The target is an acylphosphatase-like domain-containing protein from unclassified Bacteroidota.

Target sequence: MDMKKHLDILIHEDLRNTGFVFLLLKKARHLDLAGRVGYNSNGEVFIEVEGFSDQFELLVDYCKKNPNSGENTRIEILPGEVKNYYNFEMSVF

Starting minibinder sequence: SRPRVELPPEEEAELARAAIAFYDAFLAGDRAGMERALRRAEAVLPEAVGEFRAAYGHMSPEDVGEFFEVVARVYLPPERLREVLAEARRRAGQ

Co-folded model of the target and the binder:
Amino acid sequence: MDMKKHLDILIHEDLRNTGFVFLLLKKARHLDLAGRVGYNSNGEVFIEVEGFSDQFELLVDYCKKNPNSGENTRIEILPGEVKNYYNFEMSVF
Amino acid sequence: SRPRVELPPEEEAELARAAIAFYDAFLAGDRAGMERALRRAEAVLPEAVGEFRAAYGHMSPEDVGEFFEVVARVYLPPERLREVLAEARRRAGQ
Repeated sequence: MDMKKHLDILIHEDLRNTGFVFLLLKKARHLDLAGRVGYNSNGEVFIEVEGFSDQFELLVDYCKKNPNSGENTRIEILPGEVKNYYNFEMSVF
Repeated sequence: SRPRVELPPEEEAELARAAIAFYDAFLAGDRAGMERALRRAEAVLPEAVGEFRAAYGHMSPEDVGEFFEVVARVYLPPERLREVLAEARRRAGQ
């Protein structure tokens, strides 16, 4: 039985003014994932995503293949507590 | 949770007016009107509107309306957003 999980994803690249937040939101909603996406104070992308494991892999792969990132862009993925988000929305800038 | 920013009342009102103008133009297919409304919104929210503009070329027409609403939900109270949408539909003739 798959259990709902929560991941925090941080993309260590300043992606402000690339539109990435909206592109990620579109992708996450297409995958029926719940969560939040926004930029932190350094312009790095912070994502909270909740769902089941196979859906996570597709979103993580999307983050790694972002055309505005270099191959050396560090992506940090950490488990977190499930918050039971019911949709995928944008965080405050 | 979904934090919402509390804008000063004058800025919230100006954003609401810009949002009405944007949705009215959007429903009418009026691209020049949409751009004028974005310039009004940009005076209140320069970073958020700038990010929206950067993504614009990747959006279908359906995406544009939906994602502008996603931004508006961050900065307008829910009852105000409902009023914005209702007013825009009235102007467009539903």

All structures and binding outcomes here are computed predictions, not measurements.

Would a binder with Pro3→Glu + Phe26→Trp + His58→Leu + Val70→Thr bind the target better or worse than the starting design?

Prediction: Better, and it becomes the running best. Pro3 only grazes target Val92, whereas Glu3 forms a salt bridge with target Arg36. In binder helix 4, Thr70 trades valine's packing against target Met90 for a hydrogen bond to target Arg29. Leu58 loses histidine's contact with target Leu23, and binder position 26 makes no lasting contact either way. The new polar pairings plausibly help, but no substitution is tested alone.

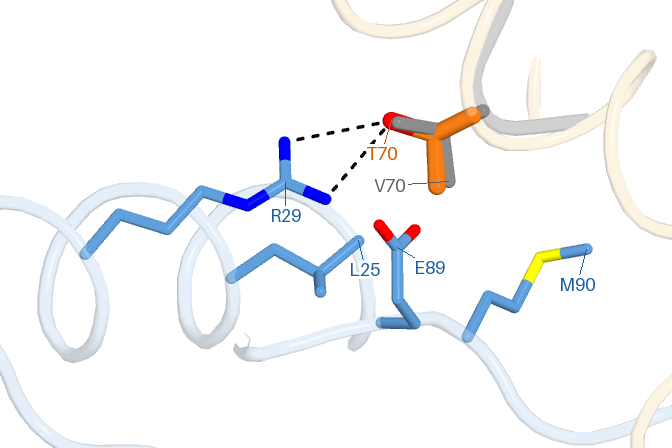
Val70→Thr near target Leu25, Arg29, Glu89 and Met90, with the old side chain gray, the new one orange and target residues blue. Here and below, any dashes link polar atoms that lie close in one sampled model; the description keeps to bonds found in a majority of the models.

Is the Glu47→Asp variant better, worse or the same as the running best for binding the target?

Prediction: About the same, so it is not kept. In binder helix 3, Asp47 rests against target Phe93, which glutamate only brushes, and binder Tyr75 gains a hydrogen bond to that residue's backbone. The added contacts bring no clear benefit.

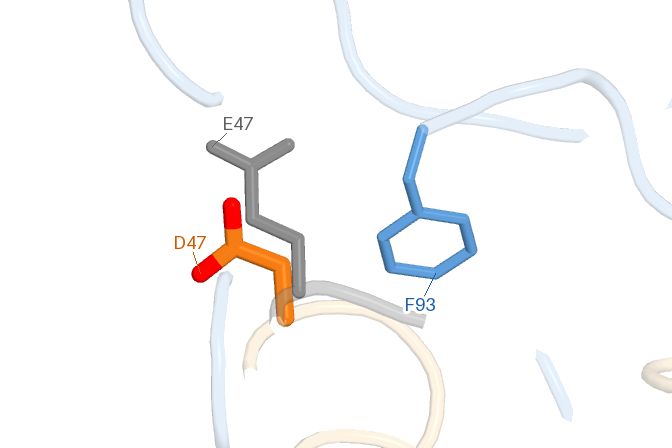
Glu47→Asp beside target Phe93.

Does Phe52→Asp leave the binder's affinity intact?

Prediction: No, expected affinity drops sharply. Phe52, in binder helix 3, lies against target Phe22, and the variant cannot be placed reliably on the target. Swapping an aromatic ring for a small charged group probably removes hydrophobic packing and leaves a charge where it is costly to bury.

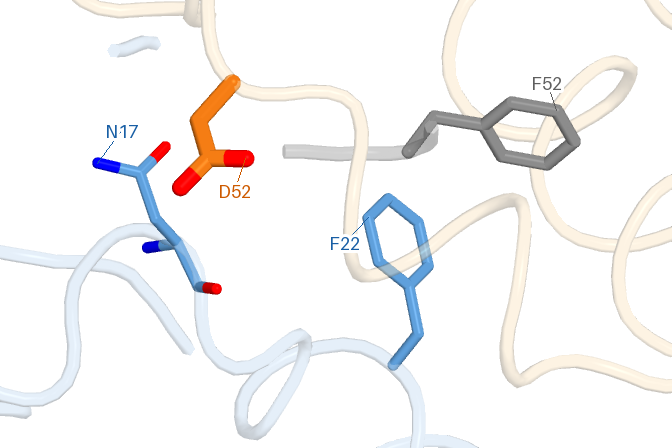
Phe52→Asp laid onto the earlier design's pose, with target Asn17 and Phe22.

Is Glu47→Ser + Glu51→Asp likely to improve, impair or maintain binding?

Prediction: It likely improves binding greatly, and this design is the new running best. Ser47 gives up a faint contact with target Phe93. Further along binder helix 3, Asp51 keeps glutamate's packing against target Phe22 and Tyr39 and its hydrogen bonds to Tyr39 and the Asn17 backbone. It also bonds to target Asn17 through its own backbone and leaves target Phe93, which binder Ser1 now meets. The shorter acid may fit this target loop more neatly, though this design alone cannot separate the substitutions.

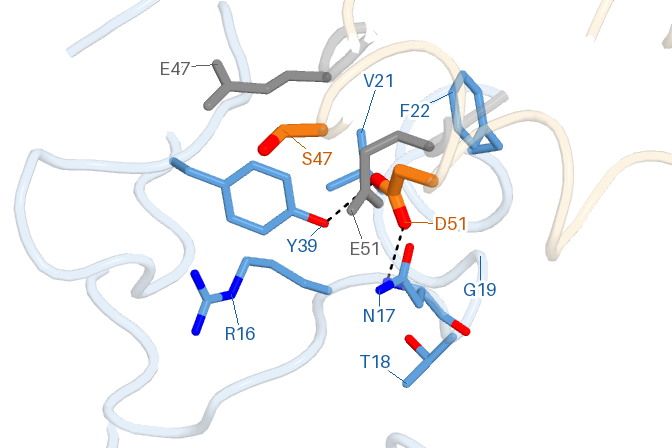
Glu47→Ser + Glu51→Asp with target Arg16 through Gly19, Val21, Phe22 and Tyr39.

In the computational model, does Ala55→Phe tighten or loosen the complex?

Prediction: It loosens the complex. Ala55, in binder helix 3, sits lightly against target Gly19 and Phe22. The new ring packs against target Phe22 and Leu23, but binder Met59 loses its own contact with Phe22. The extra bulk seems to displace a useful neighbor.

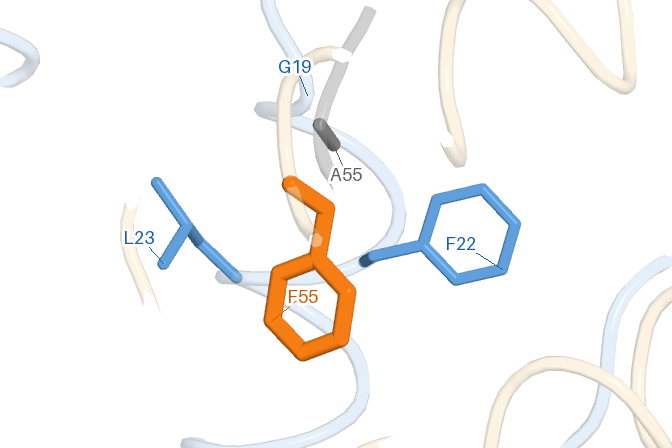
Ala55→Phe with target Gly19, Phe22 and Leu23.

Would the Ser1→Trp + Ala54→Tyr variant bind better or worse than the running best?

Prediction: Far worse. At the binder's N-terminus, Ser1 touches target Phe93, while Trp1 spreads across a patch that also includes target Arg36, Phe46 and Val92, and hydrogen-bonds to target Glu48. Tyr54 adds target Thr18 to alanine's contact with Asn17. Meanwhile, binder Phe67 loses target Phe22, so gains at the edge may come at the center's expense.

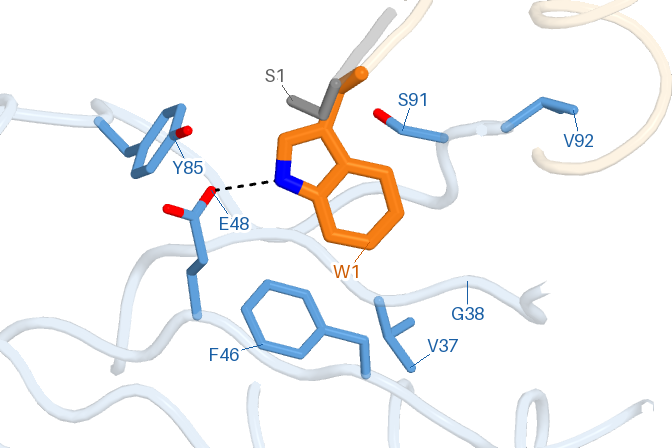
Ser1→Trp with target Val37, Gly38, Phe46, Glu48, Tyr85, Ser91 and Val92.

Is Glu3→Gln + Asp63→Val + Glu66→Arg + Phe67→Trp better, worse or the same for binding?

Prediction: Much worse, with no dependable bound arrangement. In the running best, binder Glu3, Asp63 and Glu66 form salt bridges with target Arg36, Lys26 and Arg29, respectively. The substitutions neutralize or reverse those charges and enlarge the ring facing target Phe22 and Lys26. Lost charge pairing and crowding could both contribute.

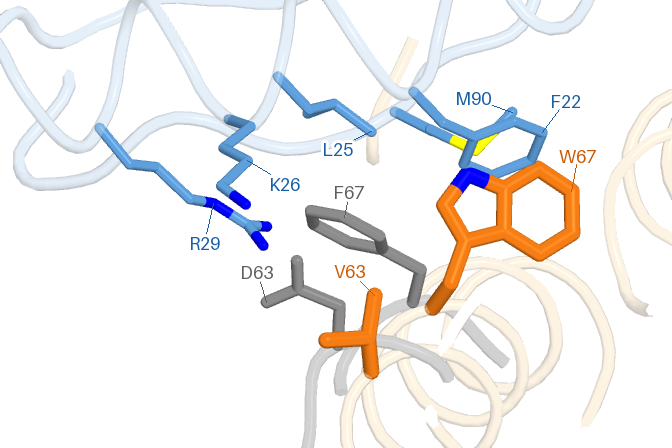
Asp63→Val + Phe67→Trp laid onto the earlier pose, with target Phe22, Leu25, Lys26, Arg29 and Met90.

Does Asp51→Glu leave the binder's affinity intact?

Prediction: No, modelled affinity falls steeply. Glu51 still hydrogen-bonds to target Tyr39 and the Asn17 backbone, and adds the target's Gly19 backbone. However, its own backbone bond to Asn17 disappears, as does binder Ser1's contact with target Phe93. Because Ser47 stays, this reversal isolates the value of Asp51: the same charge on a longer side chain apparently fits less well.

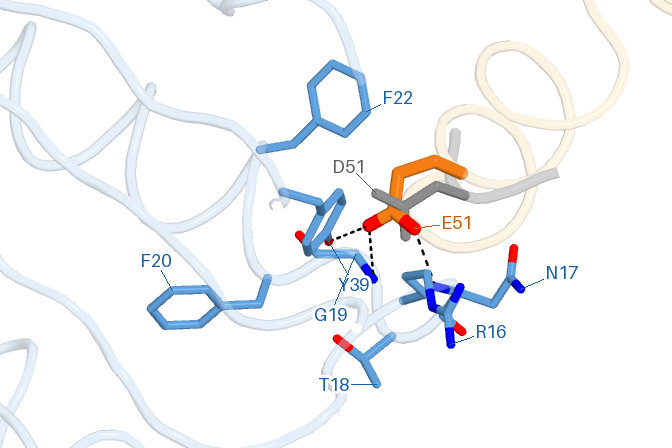
Asp51→Glu with target Arg16 through Phe20, Phe22 and Tyr39.

Should we expect Ser1→Phe + Asp51→Pro + Ala55→Pro + Tyr75→Thr to improve, impair or maintain binding?

Prediction: It likely impairs binding severely, and no trustworthy complex emerges. Proline cannot reproduce Asp51's hydrogen bonds to target Asn17 and Tyr39, and prolines a turn apart probably distort binder helix 3. The effects of replacing binder Ser1, which touches target Phe93, and binder Tyr75, which has no stable contact, cannot be separated out.

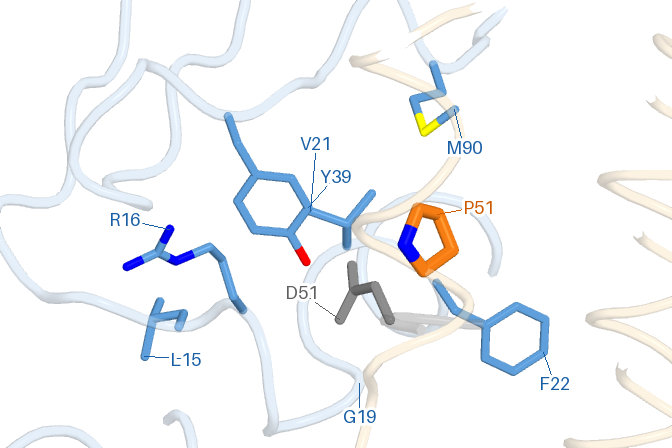
Asp51→Pro with target Leu15, Arg16, Gly19, Val21, Phe22, Tyr39 and Met90.

In the model, does Val71→Met tighten or loosen the complex?

Prediction: It tightens the complex, and Met71 joins the running best. Both side chains reach from binder helix 4 to target Phe22. Elsewhere, binder Asp51 gains packing against target Val21, and binder Thr70 against target Leu25. Longer and more flexible than valine, methionine may let the hydrophobic surfaces settle together more closely.

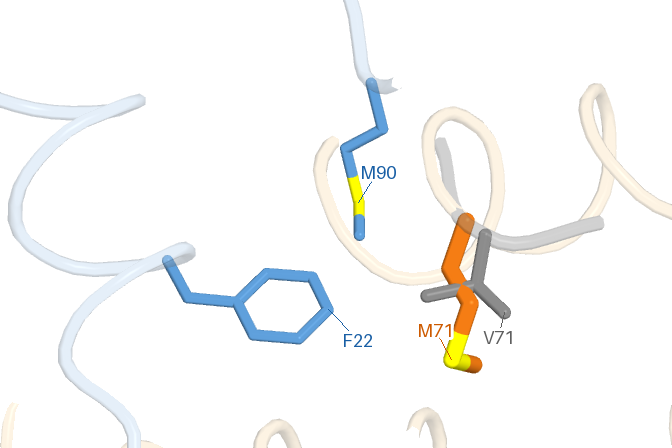
Val71→Met with target Phe22 and Met90.

Would Glu3→Ala + Ala55→Gln + Met59→Phe + Phe67→Tyr bind better or worse than the running best?

Prediction: Far worse, with the binder's placement uncertain. Ala3 cannot keep the salt bridge to target Arg36. The other substitutions put bulkier or more polar groups where binder Ala55 meets target Gly19 and Leu23, and where binder Met59 and Phe67 meet target Phe22. Any of these could upset the fit.

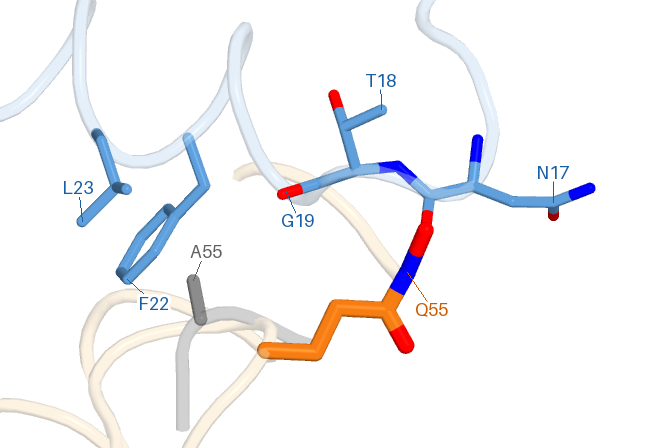
Ala55→Gln with target Asn17, Thr18, Gly19, Phe22 and Leu23.

Is Asp51→Glu + Asp63→Ile better, worse or the same for binding?

Prediction: Much worse. Asp51 now hydrogen-bonds to the target backbone at Asn17, Thr18 and Gly19, and Glu51 loses the Thr18 bond along with packing against target Val21. Ile63 touches target Lys26 but cannot replace aspartate's salt bridge. Both losses may matter.

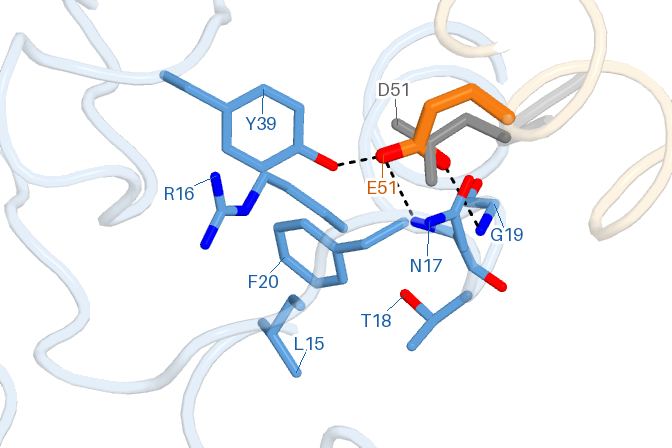
Asp51→Glu with target Leu15 through Phe20 and Tyr39.

With Met71 in place, does Asp51→Glu alone leave the binder's affinity intact?

Prediction: No, computed affinity drops. Glu51 bonds to the target backbone at Asn17, Gly19, Phe20 and Val21, but not Thr18. It also reaches target Phe93, which binder Ser1 loses, and binder Arg2 loses its backbone hydrogen bond with target Val92. The longer acid may unsettle the binder's N-terminus. The drop is milder than in the previous design, suggesting that Asp63→Ile carries its own cost.

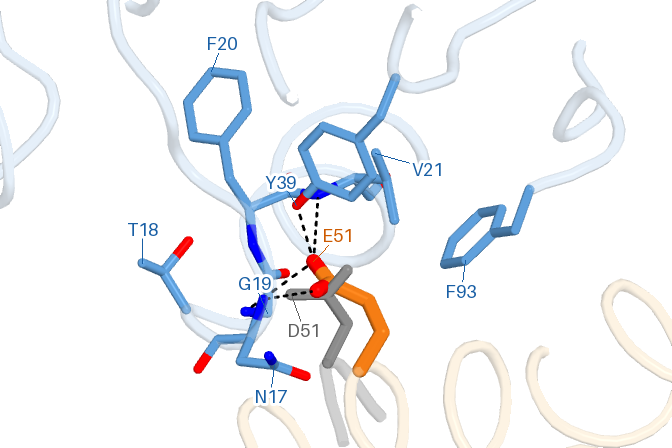
Asp51→Glu with target Asn17 through Val21, Tyr39 and Phe93.

Is Met59→Lys likely to improve, impair or maintain binding?

Prediction: It likely impairs binding greatly, leaving no convincing docked structure. Met59, in the loop between binder helices 3 and 4, rests on target Phe22. Lysine has similar reach, but its charged tip is probably unwelcome in this hydrophobic cluster.

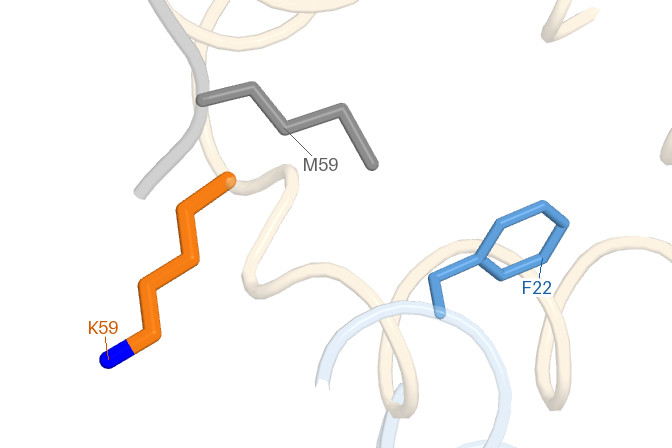
Met59→Lys laid onto the earlier pose, beside target Phe22.

In the model, does Arg2→Gln + Phe52→His + Asp63→Trp + Met71→Asn tighten or loosen the complex?

Prediction: It loosens it drastically, and no reliable pose remains. Binder Phe52 and Met71 both cover target Phe22, and both become more polar. Trp63 gives up the charge that pairs with target Lys26. Gln2 could in principle keep arginine's backbone bond to target Val92, but the blame cannot be divided.

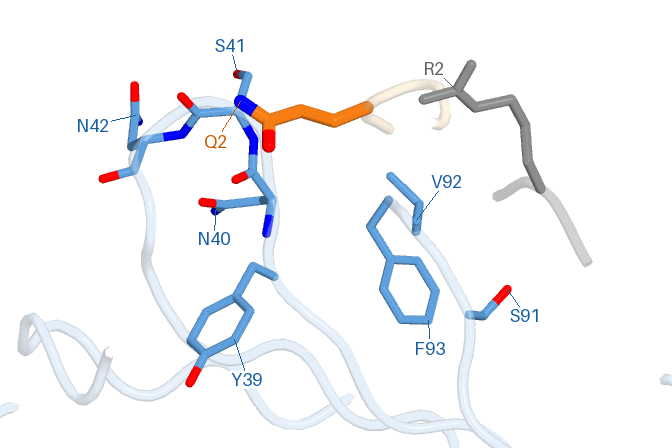
Arg2→Gln laid onto the earlier pose, with target Tyr39 through Asn42 and Ser91 through Phe93.

Would the Asp51→Tyr + Ala55→Tyr variant bind better or worse than the running best?

Prediction: Far worse, without a credible bound position. Binder Asp51 and Ala55 sit close against the target around Gly19. Large rings probably do not fit there, and tyrosine lacks the carboxylate that bonds to this loop's backbone.

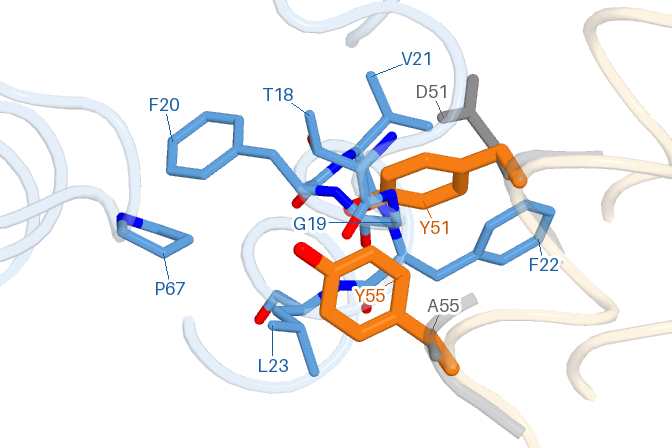
Asp51→Tyr + Ala55→Tyr laid onto the earlier pose, with target Thr18 through Leu23 and Pro67.

Is Glu11→Gln better, worse or the same for binding?

Prediction: About the same, and the running best stands. Neither side chain at this position in binder helix 1 makes lasting contact with the target, which probably explains why its charge matters little.

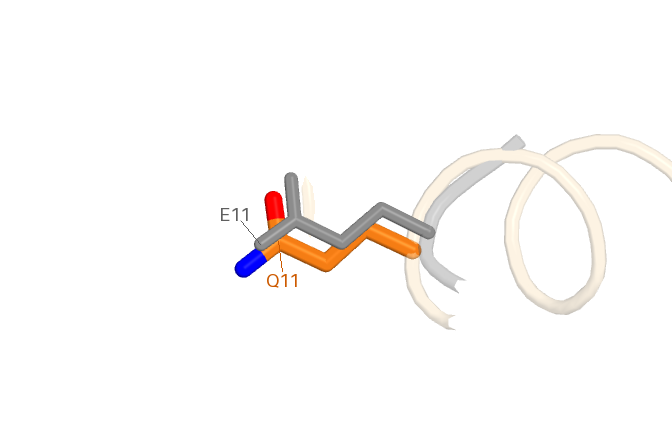
Glu11→Gln, with no target residue close enough to draw.

The best design overall carries Pro3→Glu + Phe26→Trp + Glu47→Ser + Glu51→Asp + His58→Leu + Val70→Thr + Val71→Met. It is predicted to bind far better than the starting design, with a confidently modelled interface.

Final sequence: SRERVELPPEEEAELARAAIAFYDAWLAGDRAGMERALRRAEAVLPSAVGDFRAAYGLMSPEDVGEFFETMARVYLPPERLREVLAEARRRAGQ

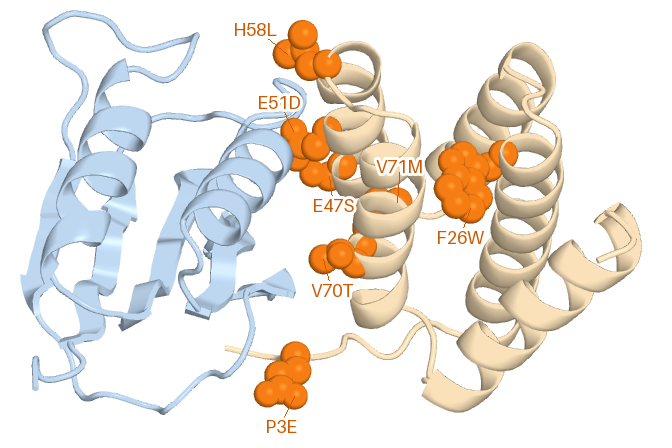
The final complex, with the target pale blue, the binder pale orange and side chains that differ from the start as orange spheres.

Against this target, the predictions favor a hydrophobic cluster of binder Phe52, Met59, Phe67 and Met71 around target Phe22. Beside it, they favor aspartate at binder position 51, hydrogen-bonded to target Tyr39 and the backbone of Asn17 through Gly19, and a small alanine at binder position 55. Around the edge, the preferred design pairs the binder's acidic Glu3, Asp63 and Glu66 with target Arg36, Lys26 and Arg29, and binder Thr70 also hydrogen-bonds to that last arginine, although none of these pairings is tested alone.

The predictions argue against putting charge into the hydrophobic cluster, lengthening binder Asp51 even to glutamate, removing the acids at the edge, or introducing prolines or large rings where binder helix 3 meets the target loop. They favor keeping this central fit intact over simply adding contacts.